# Side-chain substitutions in a minibinder against 3-dehydroquinate dehydratase

The starting design is a 65-residue minibinder that sets a strand and a helix against bacterial 3-dehydroquinate dehydratase. All structures and effects described here come from comparing computer predictions, and none is measured.

Target sequence: MTSTTTVLILNGPNLNMLGTREPEIYGTTSLGDIEAACRKHAAGLGMDIDFRQSNSESELIGWVQAAGDGIRGLIINAGAYTHTSIALLDALRTISQPIIEVHLSNIFRREAFRRHSFVAEAATGVICGLGAAGYLLALDAIDSEAKAREAT

Starting binder sequence: SPRLKLIVVVPDPNGVLKRIEINADNEVTVYNPDGEEPVTDVAPEQLDFARRLWRSLKKLFREAR

Computed backbone of the complex, before any changes:
Amino acid sequence: MTSTTTVLILNGPNLNMLGTREPEIYGTTSLGDIEAACRKHAAGLGMDIDFRQSNSESELIGWVQAAGDGIRGLIINAGAYTHTSIALLDALRTISQPIIEVHLSNIFRREAFRRHSFVAEAATGVICGLGAAGYLLALDAIDSEAKAREAT
Amino acid sequence: SPRLKLIVVVPDPNGVLKRIEINADNEVTVYNPDGEEPVTDVAPEQLDFARRLWRSLKKLFREAR
């Protein structure tokens, strides 16, 4: 596989509503604001990003399959599919590049059914509870992991 | 925030997951993913991942101020 500088960032269901609905509950940071911050941060690391969102499980699976090993790494916030989708997990298991799972909230302080992640079984690591900063930290993790793998 | 905390879940080389938390006093606590009691069996690779991300997070937090 030839080297690439693109990190694929996938966002699952309902994340398109972040910051644009119920701002008194979720604040004013939109998914677009997160994308802009990720693009700026990644550029400082010598990487570009491909930032997507879908409410469709099948579309997310298709994007993972299409990416294959042609990316530097994958960052995924699968929303509710984190806790329910074995199919997404199976797709993620075909990726040999680093995978970082991200959650905006601390999933360990929520309902018991939200504490289990199928995605984590394919992920290099999981970051939670840091809001938008979690995505920036995930970019650092991808950069560090990809560089470590190149050195071997 | 003075209450900065890292929470990560990391596999060891055999795929065994641990949840690693690092608090503002740089104290590291390790759990089984769904566990509430600290454990001590953690692979060096899992700690290294968590500590690298902790340093990055502190840097991001300082730069955002």
């Amino acid at each position: 596989m030839t080297s690439t500088t693109t990190v694929l960032i996938l966002n699952g269901p309902n994340l398109n509503m972040l910051g644009t609905r119920e701002p008194e509950i979720y604040g004013t940071t939109s998914l677009g604001d997160i994308e802009a911050a990720c693009r700026k941060h990644a550029a400082g690391l010598g990487m570009d990003i491909d930032f997507r969102q879908s409410n469709s499980e099948s579309e997310l699976i298709g994007w993972v399959q299409a990416a294959g090993d042609g990316i530097r790494g994958l960052i995924i916030n699968a929303g509710a599919y984190t806790h329910t989708s074995i199919a997404l997990l199976d797709a993620l298991r075909t990726i040999s590049q680093p995978i970082i799972e991200v959650h905006l909230s601390n999933i360990f302080r929520r309902e018991a059914f939200r504490r289990h992640s199928f995605v984590a079984e394919a992920a290099t690591g999981v970051i939670c509870g840091l809001g938008a900063a979690g995505y920036l930290l995930a970019l650092d993790a991808i950069d560090s992991e990809a560089k470590a793998r190149e050195a071997t | 925030s003075p209450r900065l905390k890292l929470i990560v879940v990391v596999p060891d080389p055999n795929g065994v997951l641990k949840r690693i938390e690092i608090n503002a006093d740089n104290e590291v606590t390790v759990y089984n993913p769904d566990g509430e009691e600290p454990v001590t069996d953690v692979a060096p690779e899992q700690l290294d991942f968590a500590r690298r991300l902790w340093r990055s997070l502190k840097k991001l937090f300082r730069e955002a101020r």

The binder's first strand pairs with a target strand, with backbone hydrogen bonds from Ile7 to target Cys128 and from Val9 to target Val126. Its side chains cover the adjoining target surface: Ile7 meets Asn106, Phe108 and Cys128, Val8 meets Val126 and Ile127, and Val9 meets Phe108 and Val126. From the binder's second strand, Arg19 also leans on target Phe108.

Along the binder's helix, Phe49, Leu53, Leu57 and Leu60 follow a largely hydrophobic stretch of the target. Beside them, Ser56 rests against target Asp140, while Arg52 forms a hydrogen bond with target Ser144 and a salt bridge with target Glu145.

Each variant is compared with the working design, meaning the best design up to that point.

## Leucine 60 to alanine

When leucine 60 in the binder's helix becomes alanine, predicted affinity falls steeply. The leucine lies against target Leu136 and Leu137, whereas the alanine variant cannot be placed reliably on the target. A methyl group is probably too short to reach this hydrophobic patch. Leu60 stays.

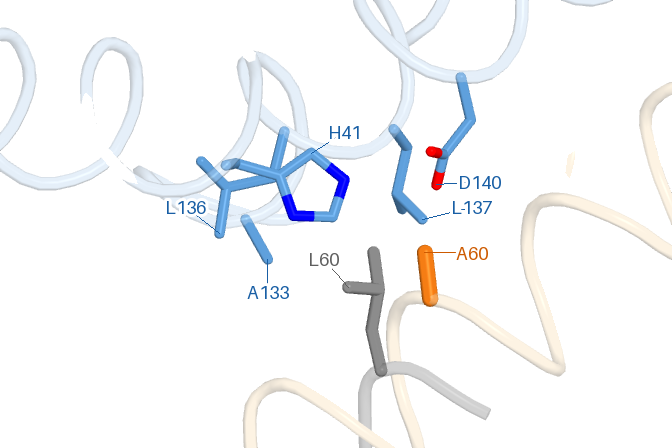
Leucine 60 to alanine, with the old side chain in gray, the new one in orange, and target residues including Leu136 and Leu137 in blue. In every panel, a dashed line is a polar contact in that particular model; a bond that most other predictions lack is treated as absent in the text.

## Phenylalanine 49 to glutamate

Changing phenylalanine 49 to glutamate makes the modelled interface deteriorate badly. The ring extends from the binder's helix onto target Ile100 and Gly125, and with glutamate no dependable binding arrangement emerges. The likely cost is losing a broad nonpolar contact while pushing a charge into its place. The substitution is dropped.

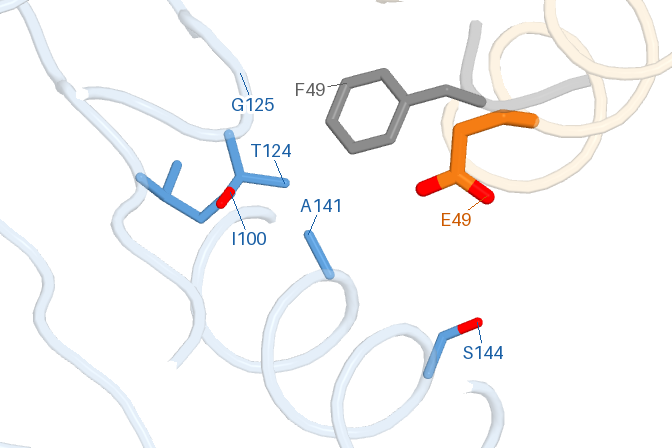
Phenylalanine 49 to glutamate, near target Ile100, Gly125 and Ala141.

## Aspartate 34 to glutamate

With the substitution of aspartate 34 to glutamate, in a binder loop, computed binding goes up. Aspartate only grazes target Arg115, but glutamate settles against both Arg115 and His116. Since the charge is the same, the gain plausibly comes from the reach of the extra methylene group. Glu34 enters the working design.

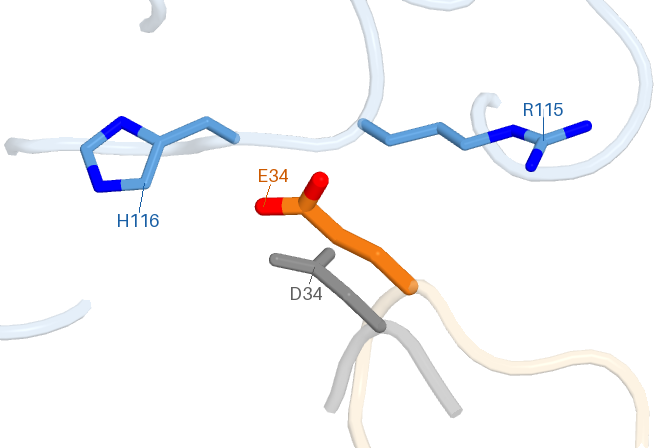
Aspartate 34 to glutamate, beside target Arg115 and His116.

## Lysine 5 to glutamate

Switching lysine 5 to glutamate sends predicted affinity sharply down. From a binder loop, the lysine just brushes target Leu130, and glutamate makes similarly faint contact with Leu130 and Arg109. These marginal contacts do not explain so large a loss. Lys5 is retained.

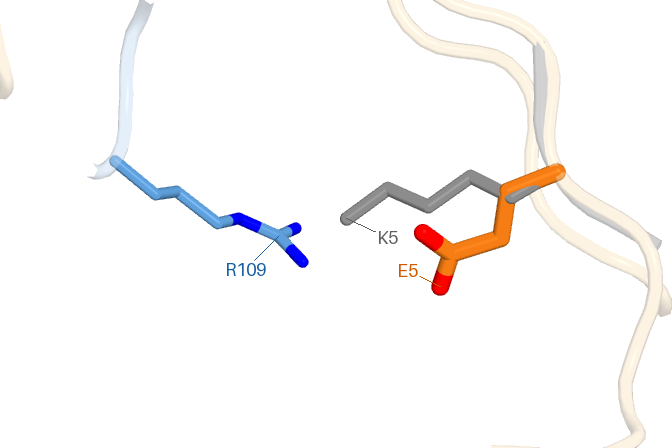
Lysine 5 to glutamate, with target Arg109.

## Valine 9 to serine

Valine 9 to serine lowers computed binding greatly. In the binder's pairing strand, valine touches target Phe108 and Val126 and shares a backbone hydrogen bond with the latter. With serine, the binder's position becomes uncertain. Serine has the same backbone groups, so the loss probably reflects valine's nonpolar bulk and its preference for strands. Val9 is kept.

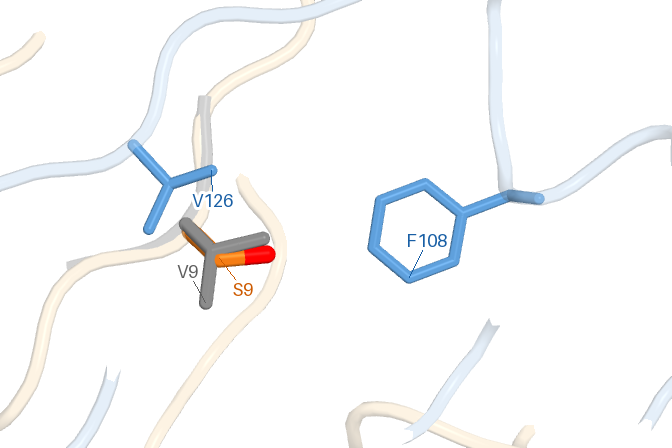
Valine 9 to serine, next to target Phe108 and Val126.

## Leucine 57 to tryptophan

On enlarging leucine 57 to tryptophan, the modelled interface deteriorates markedly. The leucine, on the binder's helix, contacts target Leu130 and Leu137. Tryptophan keeps these partners and adds Ala133, so touching more residues is no guarantee of a better fit. The rigid ring may crowd a space suited to leucine, although the contacts alone do not show this. Leu57 remains.

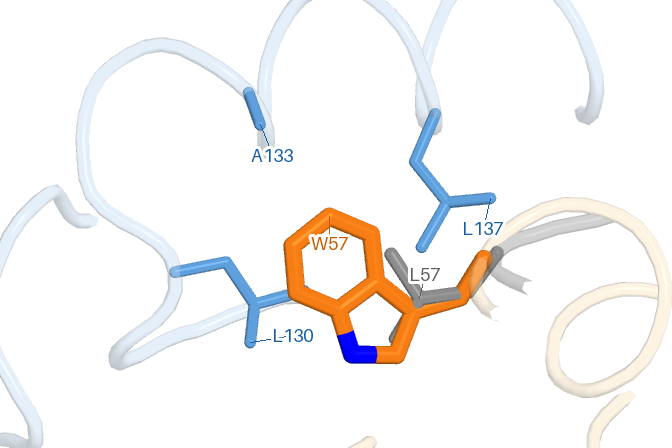
Leucine 57 to tryptophan, among target Leu130, Ala133 and Leu137.

## Glutamate 34 to phenylalanine

This variant takes glutamate 34 to phenylalanine, and predicted affinity falls far below that of the working design. Glutamate lies along target Arg115 and His116, while the aromatic variant finds no convincing placement. Size alone seems insufficient at this loop position, where the neighbouring arginine offers a natural partner for an acid. Glu34 is carried forward.

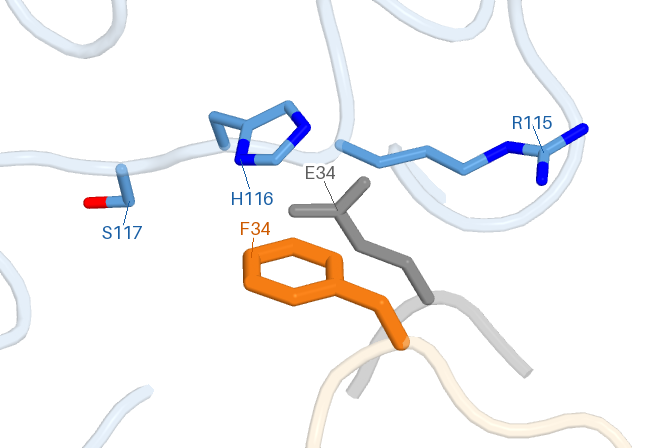
Glutamate 34 to phenylalanine, with target Arg115, His116 and Ser117.

## Proline 11 to phenylalanine

After a change of proline 11 to phenylalanine, computed binding goes down heavily. The proline sits in the binder's first strand, in light contact with target Ala123 and Thr124, and the variant yields no trustworthy complex. There may be too little room for a large ring, or proline's restricted backbone may help shape the strand. Pro11 stays.

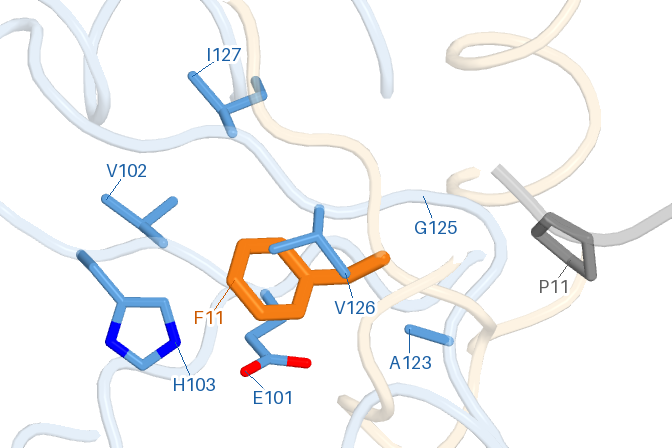
Proline 11 to phenylalanine, with the variant laid onto the working design's pose near target His103, Ala123 and Gly125.

## Leucine 53 to proline

Leucine 53 to proline causes a severe deterioration of the modelled interface. Leucine spans target Ile127, Leu137 and Ala141, but with proline the prediction no longer settles on a bound position. Proline removes much of that nonpolar reach and lacks the amide hydrogen used in helical bonding, so it probably also distorts the binder's helix. Leu53 is retained.

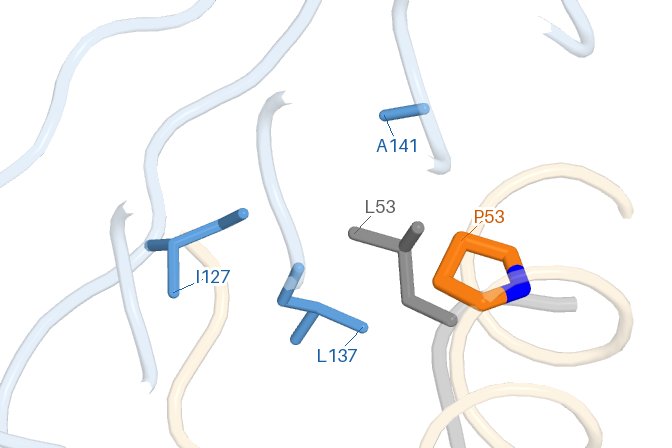
Leucine 53 to proline, superimposed on the working design's pose beside target Ile127, Leu137 and Ala141.

## Isoleucine 7 to glutamate

With isoleucine 7 changed to glutamate, predicted affinity drops a long way. Isoleucine combines strand pairing at target Cys128 with side-chain contact across Asn106, Phe108 and Cys128. How the glutamate variant would sit is unclear. Stripping water from a carboxylate to lay it on this partly nonpolar surface is likely to be costly. Ile7 is kept.

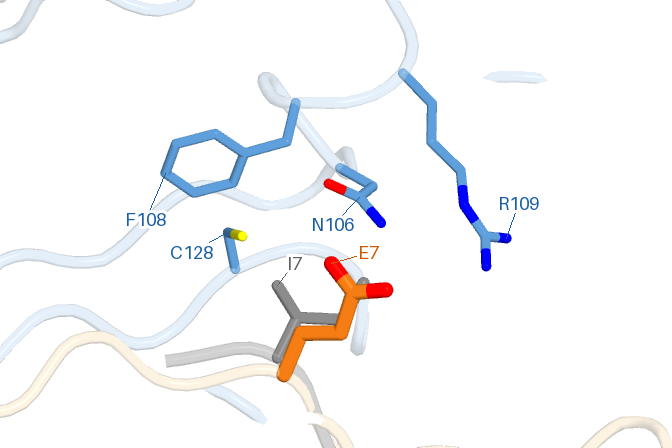
Isoleucine 7 to glutamate, with target Asn106, Phe108, Arg109 and Cys128.

## Glutamate 36 to aspartate

Shortening glutamate 36 to aspartate improves the modelled interface. Either acid forms a salt bridge from the binder's loop to target Arg115. The visible difference lies nearby, where binder Glu34 gains a hydrogen bond to target His116. The shorter side chain may hold the salt bridge in a geometry that seats the whole loop better. Asp36 joins the working design.

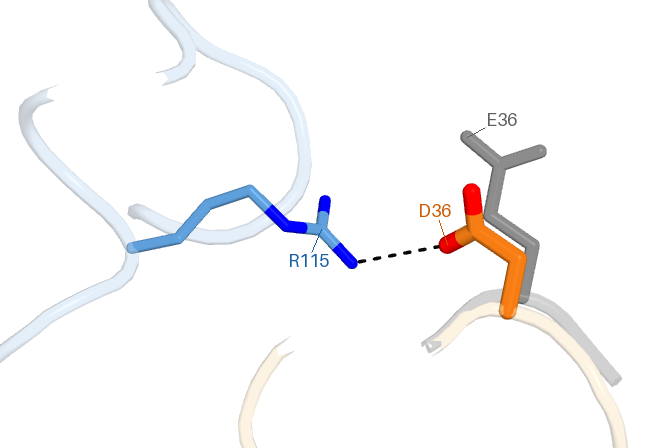
Glutamate 36 to aspartate, beside target Arg115.

## Glutamate 34 to aspartate

Returning glutamate 34 to aspartate, now with Asp36 present, brings computed binding down. Glutamate rests on target Arg115 and His116, with a backbone hydrogen bond to the former and a hydrogen bond to the latter. Aspartate keeps only a glancing contact with Arg115. The longer acid is thus favored with either residue at binder position 36, and it stays.

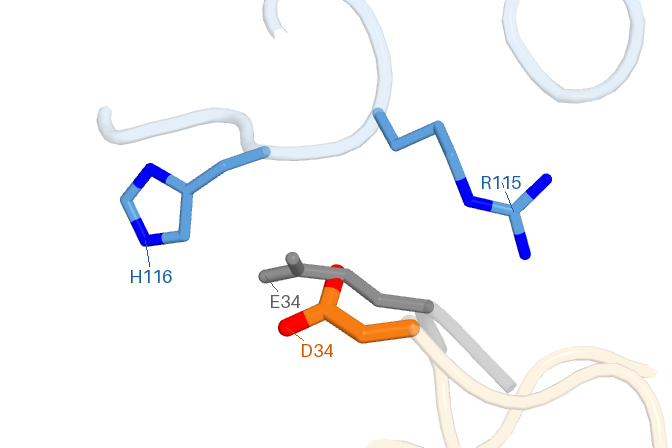
Glutamate 34 to aspartate, near target Arg115 and His116.

## Lysine 5 to threonine

Lysine 5 to threonine leaves predicted affinity essentially unchanged. Both residues only skim target Leu130. A positive charge therefore appears unnecessary at this binder position, which suggests that the earlier loss came from introducing glutamate more than from removing lysine. The working design keeps Lys5.

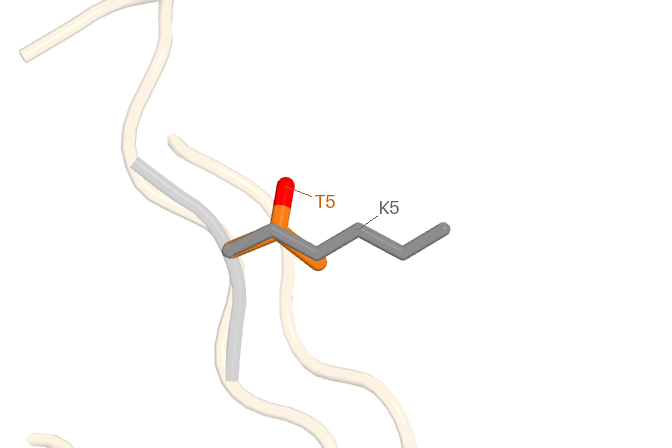
Lysine 5 to threonine, with no target residue close enough to be drawn.

## Arginine 3 to glycine

When arginine 3 is reduced to glycine, computed binding holds about level. Neither residue makes lasting contact with the target from this loop near the binder's amino terminus, which probably explains why a long, charged side chain is dispensable. The substitution is not adopted.

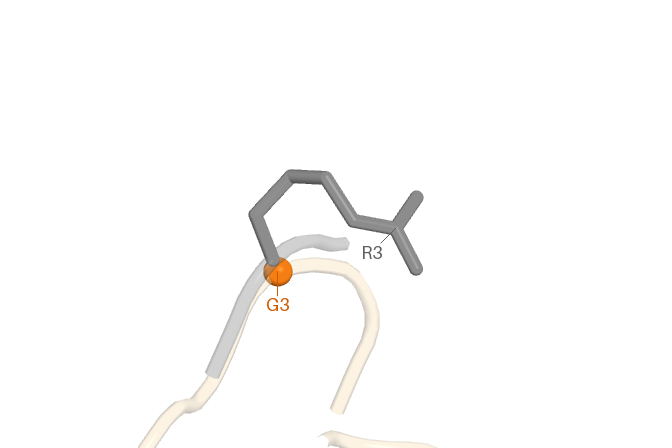
Arginine 3 to glycine, with no target residue near enough to show.

## Lysine 58 to leucine

The exchange of lysine 58 to leucine makes little difference to the modelled interface. Although it adjoins Leu57 on the binder's helix, this position engages the target persistently with neither side chain. Added hydrophobic surface seems to bring nothing without a partner to cover. Lys58 remains.

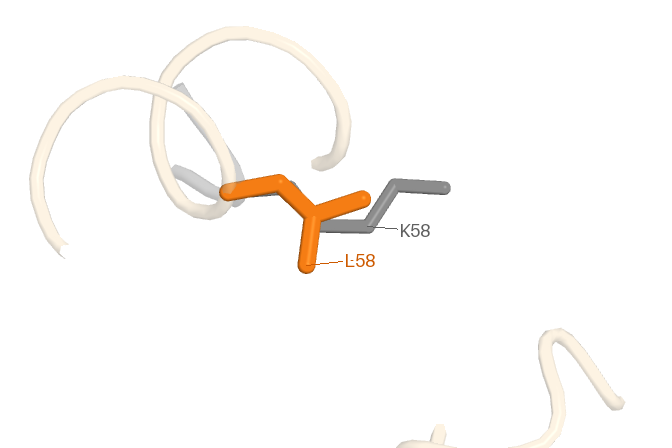
Lysine 58 to leucine, with no target residue within drawing range.

## Phenylalanine 49 to tryptophan

On changing phenylalanine 49 to tryptophan, predicted affinity rises strongly. Tryptophan preserves the contact with target Ile100 and Gly125 and adds a hydrogen bond to target Glu145, although binder Leu53 loses touch with target Ala141. The indole seems well matched to a nonpolar patch bordered by an acid, offering both a broad face and an NH donor that phenylalanine lacks. Trp49 is taken into the working design.

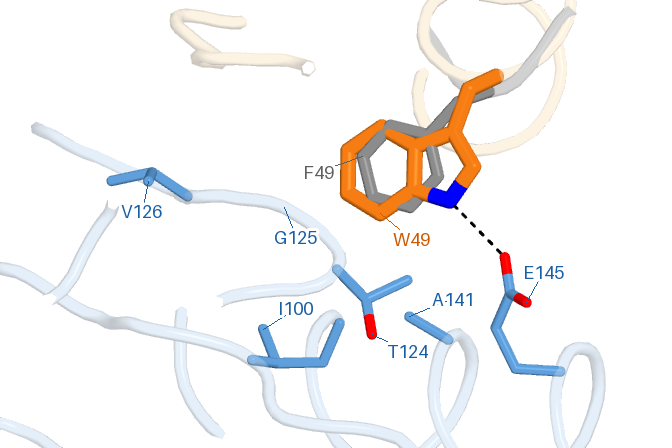
Phenylalanine 49 to tryptophan, with target Ile100, Gly125, Ala141 and Glu145.

## Leucine 60 to histidine

Leucine 60 to histidine makes the modelled interface deteriorate. Histidine gives up target Leu136 and Leu137 to lie against His41 and hydrogen-bond with Asp140, and binder Ser56 also gains a hydrogen bond to that aspartate. These polar interactions, which must compete with water, apparently do not repay the lost hydrophobic contact. Leu60 is retained.

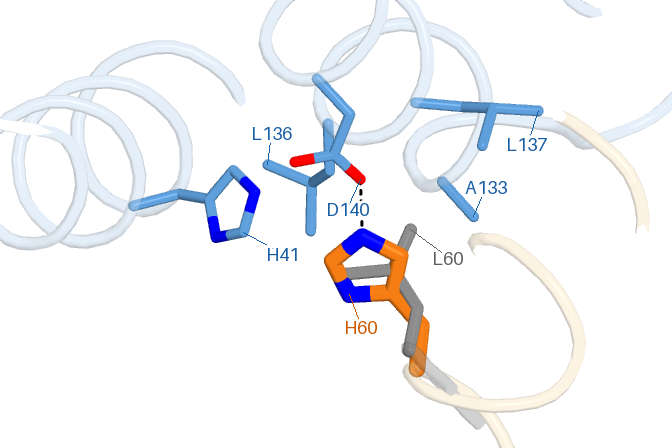
Leucine 60 to histidine, among target His41, Leu136, Leu137 and Asp140.

## Phenylalanine 61 to alanine

Trimming phenylalanine 61 to alanine leaves computed binding much as it was. The ring reaches from the binder's helix to target Ala133, whereas alanine has no stable partner. This contact appears to contribute little, in contrast to that of the neighbouring Leu60. Phe61 stays in the working design.

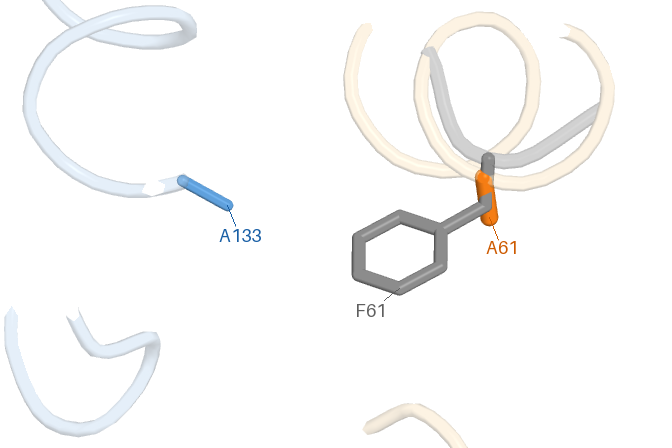
Phenylalanine 61 to alanine, beside target Ala133.

## The resulting design

The best design of the series combines aspartate 34 to glutamate, glutamate 36 to aspartate and phenylalanine 49 to tryptophan. Its predicted affinity is far above that of the starting design, and its interface is modelled with confidence.

Final binder sequence: SPRLKLIVVVPDPNGVLKRIEINADNEVTVYNPEGDEPVTDVAPEQLDWARRLWRSLKKLFREAR

The strand pairing is preserved, and the binder's loop engages target Arg115 through backbone hydrogen bonds at Glu34 and Gly35 and a salt bridge from Asp36. Binder Glu34 still lies against target His116, though their hydrogen bond is not evident in this model, nor are the starting contacts of binder Arg52 and Ser56. Binder Arg19 remains on target Phe108, close to the like charge of target Arg115.

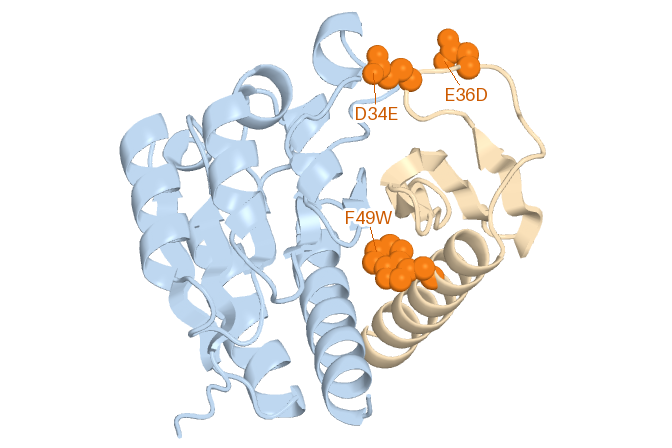
The whole final complex, with the target in pale blue, the binder in pale orange and the side chains that differ from the start as orange spheres.

## What this target wants from a binder

The predictions favor a binder strand that pairs with target Val126 to Cys128 and presents branched, nonpolar side chains, Ile7 and Val9, to target Phe108. On the binder's helix they favor leucines at 53, 57 and 60, covering target Ile127, Leu130, Leu136 and Leu137. Tryptophan is the best residue tried at binder position 49, where it covers target Ile100 and Gly125 and reaches Glu145. Facing target Arg115 and His116, the preferred loop carries acids of particular lengths, glutamate at 34 and aspartate at 36.

The computed results argue against polar or charged replacements at binder positions 7, 9, 49 and 60, alanine at 60, proline at 53, and large aromatic rings at 11, 34 and 57. Glutamate at 5 is also disfavored, for reasons the contacts leave open. Binder positions 3, 58 and 61 tolerate the substitutions tried and appear to carry little of the predicted binding.